The target is Chemiosmotic efflux system C protein A from Legionella.

Target sequence: MRRMMTGTMYVAKKMMHAALLFCLLSPALYAHGDEKAQEKPTTIPAIWQAVDKELSGINEAITNNRLGEIHHHAFAINDLMSSLLPLSQSLPQEQLVMVKKQMGYIDELAKRLDKTGDANDKDGSLANFAKMQKIIAQIRVQYSAELKKNQ

Starting minibinder: MKKSEEEERKEREEKEEKVQKVQMQKTIQFLKMFEQQLEEAGEESREKLKEENAEEFFDHVEKMSKIKKEIMSQ

The two are predicted to dock like this:
């Protein structure tokens, strides 16, 4: 049995969404105008969920050949990743230093994705995206062990 | 049958911890090398070195994936 908190927690959140939608009949149109209702993630799991959403956005942009949309998601990922740092005080210091440096490469890749997207370079965008996903996955490993130990 | 599945999961978790430790140690050493190079470089050289180090780091990340495959297949 994997305790990864994947399927069960997600179902519960969807039920909570139904209750929230009751109060937000047109949230996608107006609350998205104030995407501050995007509830700036304040917990590590919520930040990872937001990162996953933006990664899916890049995948969708590439799949649909809307390469100019990539930069929005890439810069959002960079900001989300940086927002992990103030919440990472329980990581061992050497791991935290490593993660900070790895995030510098996320920043570099976000800039590269902006350039390859603006250039309509699909192959370059795919290559940069793959690199970003791999680095994010390596950073995320540090937080998976943390999630198991505490909340 | 179900017992074997649970033991298989514990073994996989143990291998994953091994992979994480190896990857972390090698990545820390790799990044320390870059930091030293940047500290020794002049300001003008740092931008070129950062670009070259980025490519080397991306190659390092690929190597770490290969190490994971090797450990997970043991």
């Amino acid at each position: 049995m994997r305790r990864m908190m994947t399927g069960t927690m997600y179902v519960a959140k969807k039920m909570m969404h139904a209750a929230l939608l009751f109060c937000l009949l047109s949230p996608a149109l107006y609350a998205h105008g104030d995407e501050k209702a995007q509830e700036k993630p304040t917990t590590i799991p919520a930040i990872w969920q937001a990162v996953d959403k933006e990664l899916s956005g890049i995948n969708e942009a590439i799949t649909n050949n809307r390469l100019g949309e990539i930069h929005h998601h890439a810069f959002a990922i960079n900001d989300l990743m940086s927002s992990l740092l103030p919440l990472s005080q329980s990581l061992p210091q050497e791991q935290l230093v490593m993660v900070k440096k790895q995030m510098g490469y996320i920043d570099e890749l976000a800039k590269r994705l902006d350039k390859t997207g603006d250039a309509n370079d699909k192959d370059g965008s795919l290559a940069n995206f793959a690199k970003m996903q791999k680095i994010i996955a390596q950073i995320r490993v540090q937080y998976s062990a943390e999630l198991k130990k505490n909340q | 049958m179900k017992k074997s599945e649970e033991e298989e999961r514990k073994e996989r978790e143990e291998k994953e911890e091994k992979v994480q430790k190896v990857q972390m140690q090698k990545t820390i050493q790799f990044l320390k090398m870059f930091e030293q190079q940047l500290e020794e470089a002049g300001e003008e050289s740092r931008e070129k070195l950062k670009e070259e180090n980025a490519e080397e780091f991306f190659d390092h990340v690929e190597k770490m994936s290969k190490i994971k495959k090797e450990i997970m297949s043991q």

All structures and binding outcomes here are computed predictions, not measurements.

The first variant is p.Lys48Ala, at a lysine in the binder's second helix that has no lasting contact with the target. Under this edit, interaction is predicted to be strongly disfavoured compared with the starting design, which remains the reference. The variant has no reliable docked position, and direct contacts don't explain why.

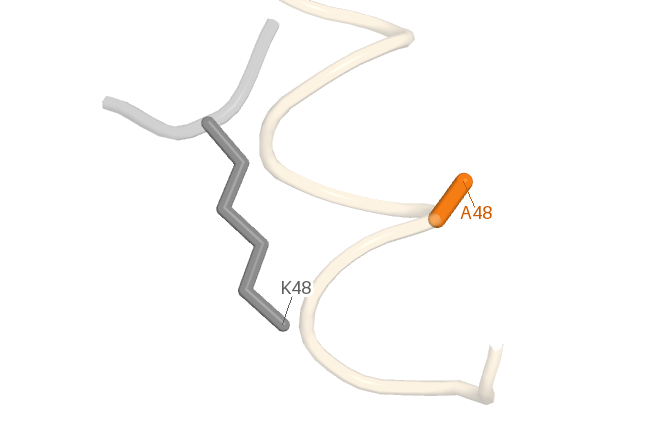
The p.Lys48Ala variant overlaid on the reference pose, with the old side chain gray and the new one orange; target residues, blue in close-ups, are too distant to appear. Dashes in these pictures mark polar contacts in a single prediction; a bond that most other predictions lack is treated as absent in the text.

Next, p.Glu55Tyr replaces a second-helix glutamate that forms a salt bridge with target Arg112. Predicted binding is severely impaired, and no convincing complex emerges. Tyrosine is bulky and neutral, so it probably cannot replace the charge pairing with arginine.

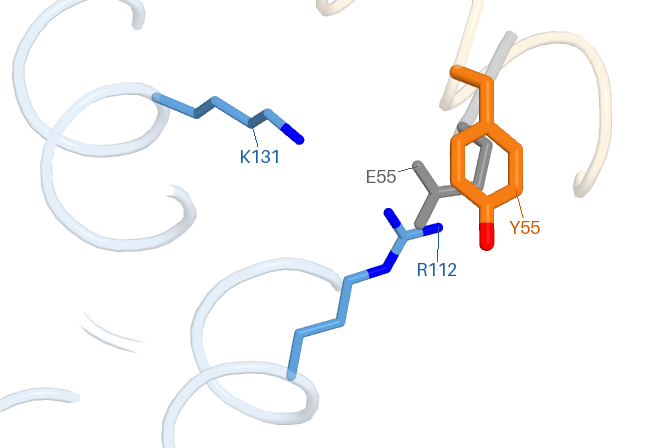
The p.Glu55Tyr edit beside target Arg112 and Lys131.

In the binder's first helix, p.Met24Tyr changes a methionine lying against target Gln95 and Met98. Binding after this edit is expected to be far worse than that of the reference. The binder's placement becomes uncertain, perhaps because a rigid ring cannot follow the surface as flexible methionine does.

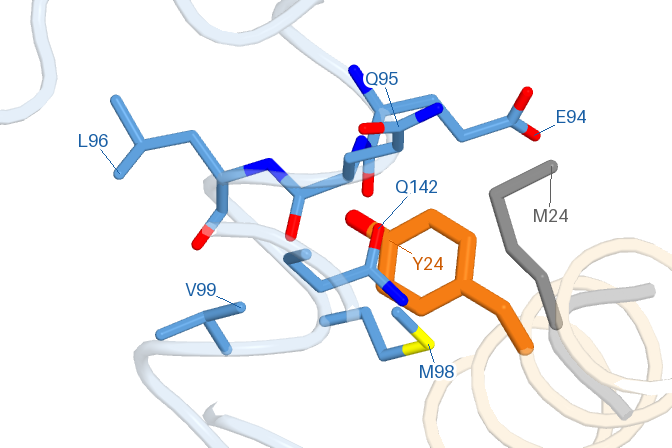
The p.Met24Tyr variant overlaid on the reference pose, with target residues including Glu94, Gln95 and Met98.

With p.Ala54Phe, a small second-helix residue touching target Tyr105 becomes a large aromatic one. The computed verdict is strongly unfavourable. Phenylalanine reaches target Tyr105, Glu108, Leu109 and Arg112, but the binder shifts and its Val61 loses target Lys134 and Ile135. The ring seems to make room for itself at the expense of packing further along the helix.

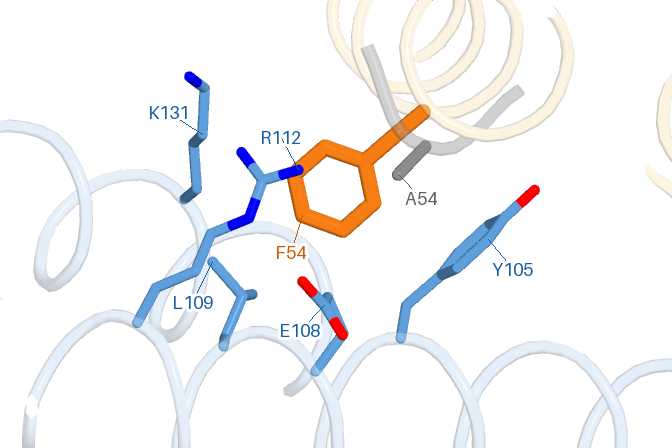
The p.Ala54Phe edit among target Tyr105, Glu108, Leu109, Arg112 and Lys131.

The p.Thr27Tyr edit enlarges a first-helix threonine that rests on target Met98. In the modelled complex, this variant binds far less favourably than the reference. There is no trustworthy pose to inspect, but tyrosine may simply be too large for the space.

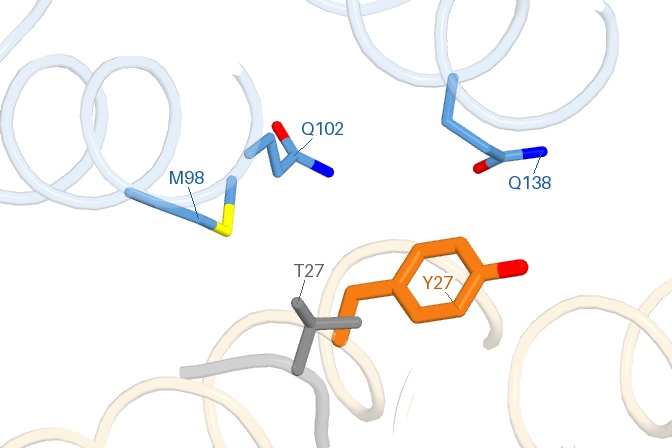
The p.Thr27Tyr edit with target Met98, Gln102 and Gln138.

Back in the second helix, p.Ala54Thr replaces the alanine against target Tyr105. Interaction is predicted to be favoured, and this variant becomes the reference. Threonine still touches only that tyrosine, so no new partner explains the gain. A modest increase in size plausibly makes the fit snugger without the displacement seen with phenylalanine.

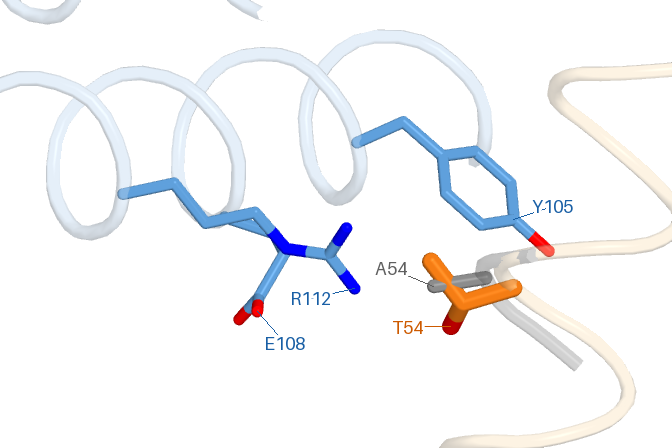
The p.Ala54Thr edit near target Tyr105, Glu108 and Arg112.

On that background, p.Glu62Tyr changes a second-helix glutamate that now only grazes target Lys134. Modelled binding is greatly impaired. The tyrosine finds no stable partner, and binder Leu31 loses its contact with target Tyr105. A negative charge near the lysine may matter even without close contact, since electrostatic attraction reaches further than packing does.

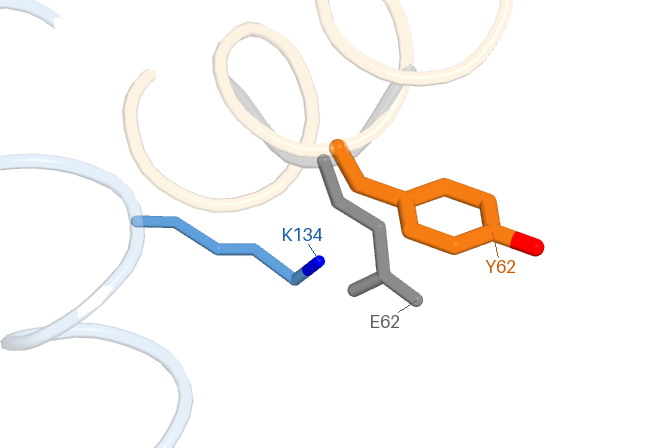
The p.Glu62Tyr edit and target Lys134.

The p.Phe58Asn edit replaces a second-helix ring nestled against target Tyr105, Leu109, Lys131 and Ile135. Predicted binding is far worse than that of the reference, with no dependable pose. Short, polar asparagine is probably unable to cover this largely hydrophobic patch.

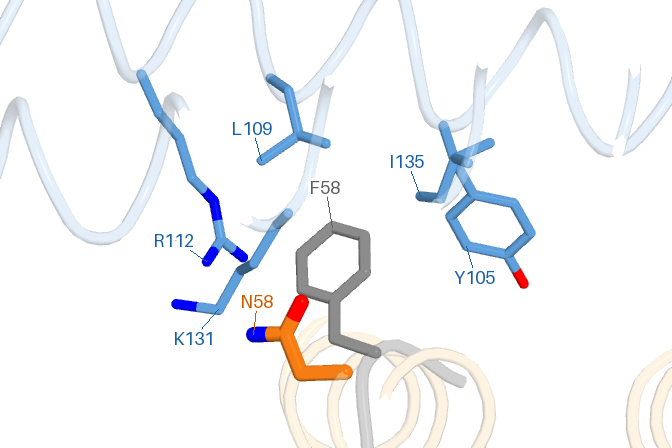
The p.Phe58Asn variant overlaid on the reference pose, with target Tyr105, Leu109, Arg112, Lys131 and Ile135.

At the same site, p.Phe58Tyr adds a hydroxyl to the ring that contacts those four target residues. The computed effect on binding is strongly unfavourable. Tyrosine touches only target Lys131 and Lys134. New contacts appear elsewhere, including a hydrogen bond from binder Asn53 to target Tyr105, but binder Gln20, Ile28 and Val61 lose packing, and binder Glu47 approaches the like-charged target Glu108. The patch likely accommodates the hydroxyl poorly, forcing the interface to rearrange.

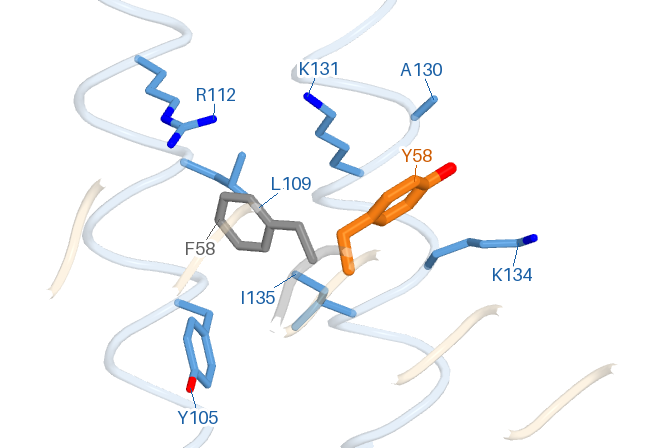
The p.Phe58Tyr edit with target residues including Tyr105, Leu109, Lys131, Lys134 and Ile135.

Then p.Phe58His puts a smaller ring where phenylalanine meets target Tyr105, Leu109, Lys131 and Ile135. As modelled, the variant binds much less favourably than the reference and cannot be placed reliably. Histidine is aromatic but polar, which suggests that aromaticity alone is not enough here.

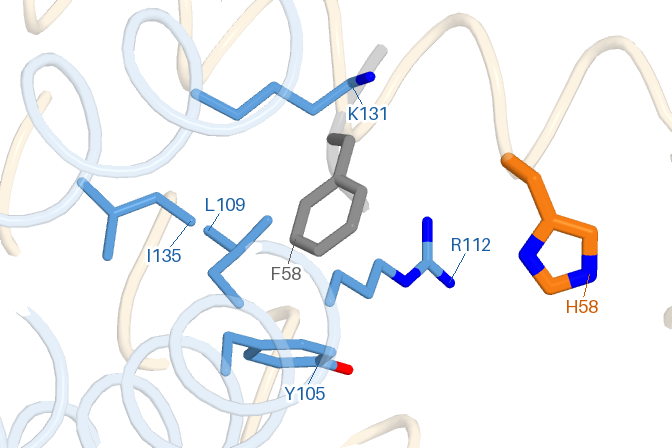
The p.Phe58His variant superposed on the reference pose, with target Tyr105, Leu109, Arg112, Lys131 and Ile135.

Next door, p.Phe57Leu alters the binder ring that touches target Tyr105 and Ile135. Interaction is expected to be heavily disfavoured, and the docking becomes uncertain. Leucine is still hydrophobic, so the reach and flat face of phenylalanine are probably what is missed.

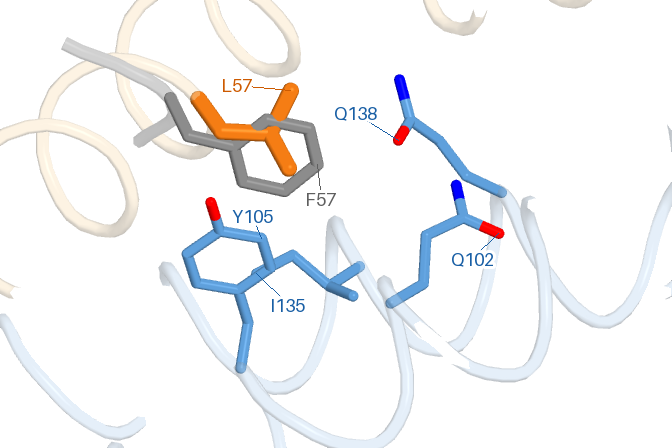
The p.Phe57Leu variant overlaid on the reference pose, with target Gln102, Tyr105, Ile135 and Gln138.

In the first helix, p.Leu31Phe changes a leucine that currently lies against target Lys101 and Tyr105. Predicted binding is improved, so the edit joins p.Ala54Thr in the reference. Phenylalanine keeps both partners and adds target Met98 and Gln102. Binder Gln20 also gains packing with target Gln142 and Ala145 and a hydrogen bond to the former, while binder Val61 loses its packing against target Gln138. The broader ring appears to fill the space along the target helix more completely.

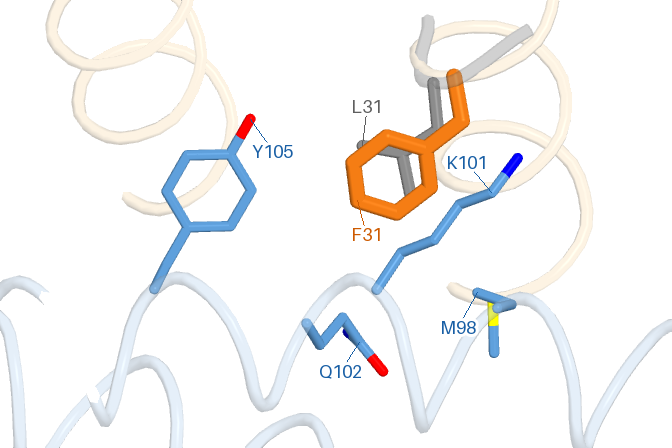
The p.Leu31Phe edit among target Met98, Lys101, Gln102 and Tyr105.

One turn away, p.Thr27Asn replaces the threonine now touching target Met98 and Gln102. Binding is computed to be worse than that of the reference. Asparagine only brushes those residues, and binder Lys32 loses its salt bridge to target Glu94, although binder Gln23 and Met24 gain contacts. Together with the tyrosine result, this suggests that threonine's compact, branched shape suits the site.

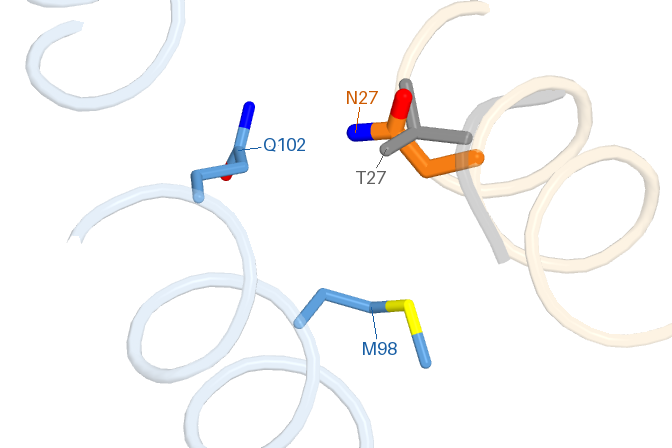
The p.Thr27Asn edit with target Met98 and Gln102, the reference binder overlaid on the variant's pose.

The p.Ser4Gly edit falls in a loop near the binder's N terminus, where serine makes no persistent target contact. The predicted effect is neutral, and the edit is not kept. Glycine makes no such contact either, consistent with a position outside the interface.

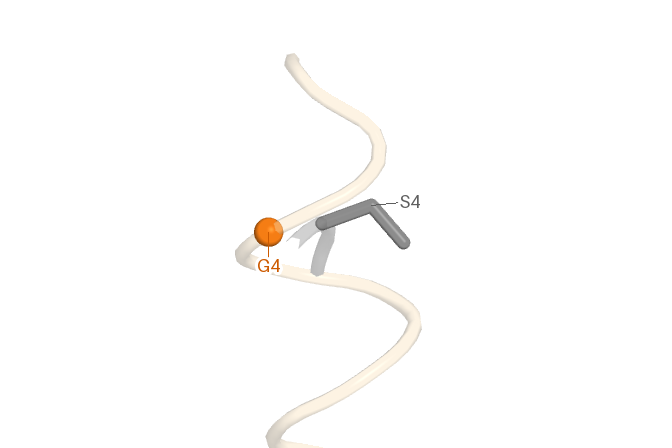
The p.Ser4Gly edit, with no target residue near enough to draw.

With p.Met33Lys, a charge replaces a first-helix methionine that has no regular target partner. In the model, this variant binds about as favourably as the reference, which stays unchanged. Lysine also leaves the target alone, probably because this position faces away from it.

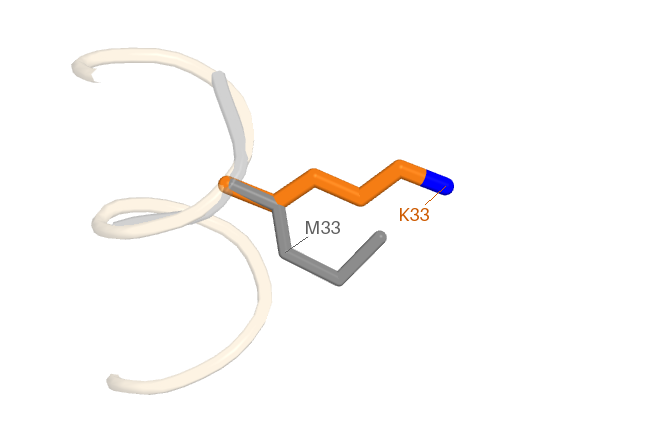
The p.Met33Lys edit, with no target residue within drawing range.

The p.Phe31Trp edit enlarges the binder ring that sits on target Met98, Lys101, Gln102 and Tyr105. Interaction is predicted to be strongly disfavoured. Tryptophan keeps all four partners and binder Val61 regains packing with target Gln138, but binder Thr27 loses target Gln102 and the salt bridge from binder Lys32 to target Glu94 breaks. The larger ring may prop the first helix away from the surface.

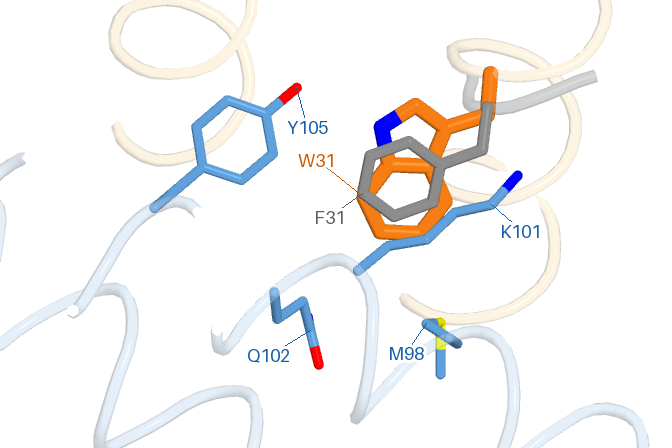
The p.Phe31Trp edit with target Met98, Lys101, Gln102 and Tyr105.

In p.Phe31Met, the same ring, with the same four partners, gives way to a flexible chain. Computed binding is severely impaired. Methionine retains those partners, but binder Gln20 loses target Gln142 and Ala145. Gains elsewhere, including a salt bridge from binder Glu17 to target Lys148, do not compensate. With leucine, tryptophan and methionine all behind phenylalanine, exact shape seems to matter more than which residues are touched.

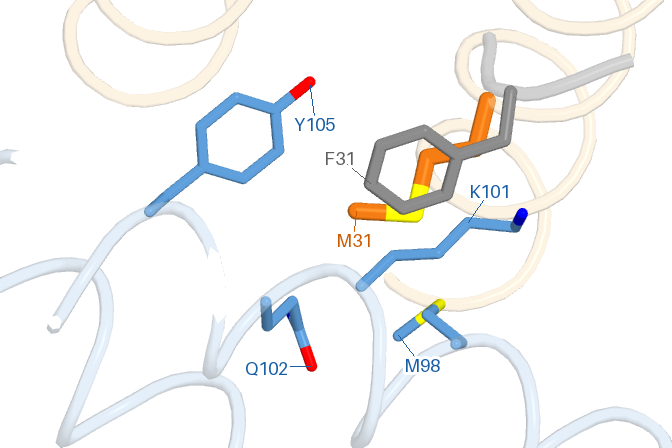
The p.Phe31Met edit beside target Met98, Lys101, Gln102 and Tyr105.

The p.Lys32His edit removes the first-helix lysine that forms a salt bridge with target Glu94. Expected binding is on par with that of the reference, and the edit is not carried forward. Histidine only skims the glutamate, so this bridge seems to contribute little, perhaps because water competes for both charges.

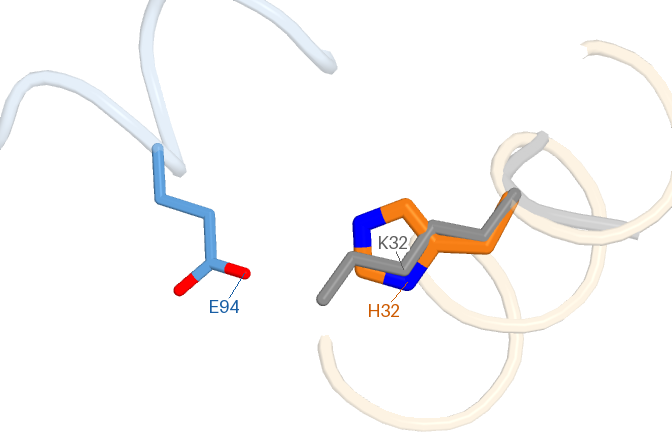
The p.Lys32His edit and target Glu94.

With p.Phe58Val, a short branched side chain replaces the binder ring now contacting target Tyr105, Leu109, Arg112, Lys131 and Ile135. The prediction is strongly unfavourable. Valine holds only the last two. Binder Glu51, Asn53 and Thr54 pick up contacts, while binder Gln20 loses target Val141 and Gln142. Valine is hydrophobic but probably too short to span the patch.

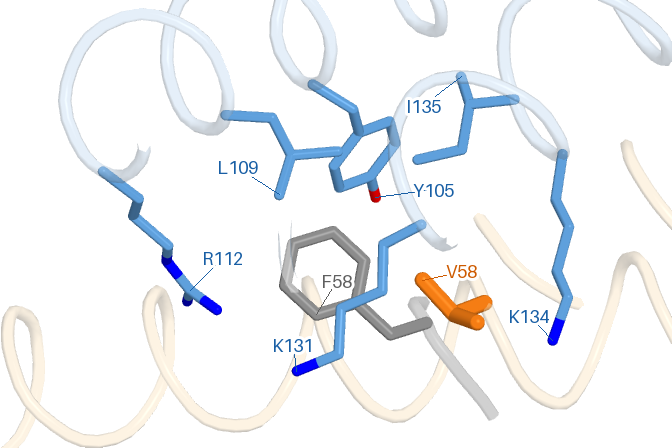
The p.Phe58Val edit among target Tyr105, Leu109, Arg112, Lys131, Lys134 and Ile135.

The best design overall is p.Leu31Phe/p.Ala54Thr, which has a confidently modelled interface and is predicted to bind far better than the start.

Final sequence: MKKSEEEERKEREEKEEKVQKVQMQKTIQFFKMFEQQLEEAGEESREKLKEENTEEFFDHVEKMSKIKKEIMSQ

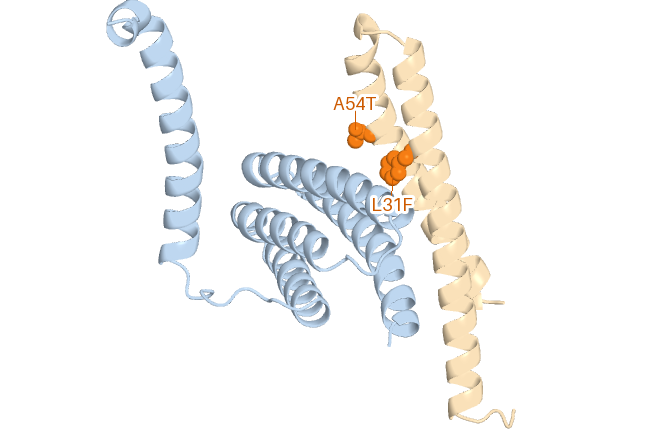
The whole final complex, with the target pale blue, the binder pale orange and the p.Leu31Phe/p.Ala54Thr side chains as orange spheres.

Against this target, the predictions favour three binder phenylalanines gathered around target Tyr105. Binder Phe31 also covers target Met98, Lys101 and Gln102, binder Phe57 reaches target Ile135, and binder Phe58 spans target Leu109, Arg112, Lys131 and Ile135. Every alternative tried at these positions does worse, whether smaller, larger or more polar. Beside the rings, the models prefer compact threonines at binder positions 27 and 54 and flexible methionine at 24. The aromatic tried at each of these sites is very costly.

Around that core, the predictions favour keeping binder Glu55 and Glu62 opposite target Arg112 and Lys134. The final model also pairs binder Glu13 and Glu16 with target Lys148, and has hydrogen bonds from binder Gln20, Asn53 and Ser65 to target Gln142, Tyr105 and Gln138 respectively, though no edit tests these directly. Binder positions 4, 32 and 33 each tolerate the one change tried, but binder Lys48 warns against assuming that a residue without contacts is free to change. Above all, the predictions argue against adding bulk for the sake of local contacts when it disturbs packing elsewhere along the two helices.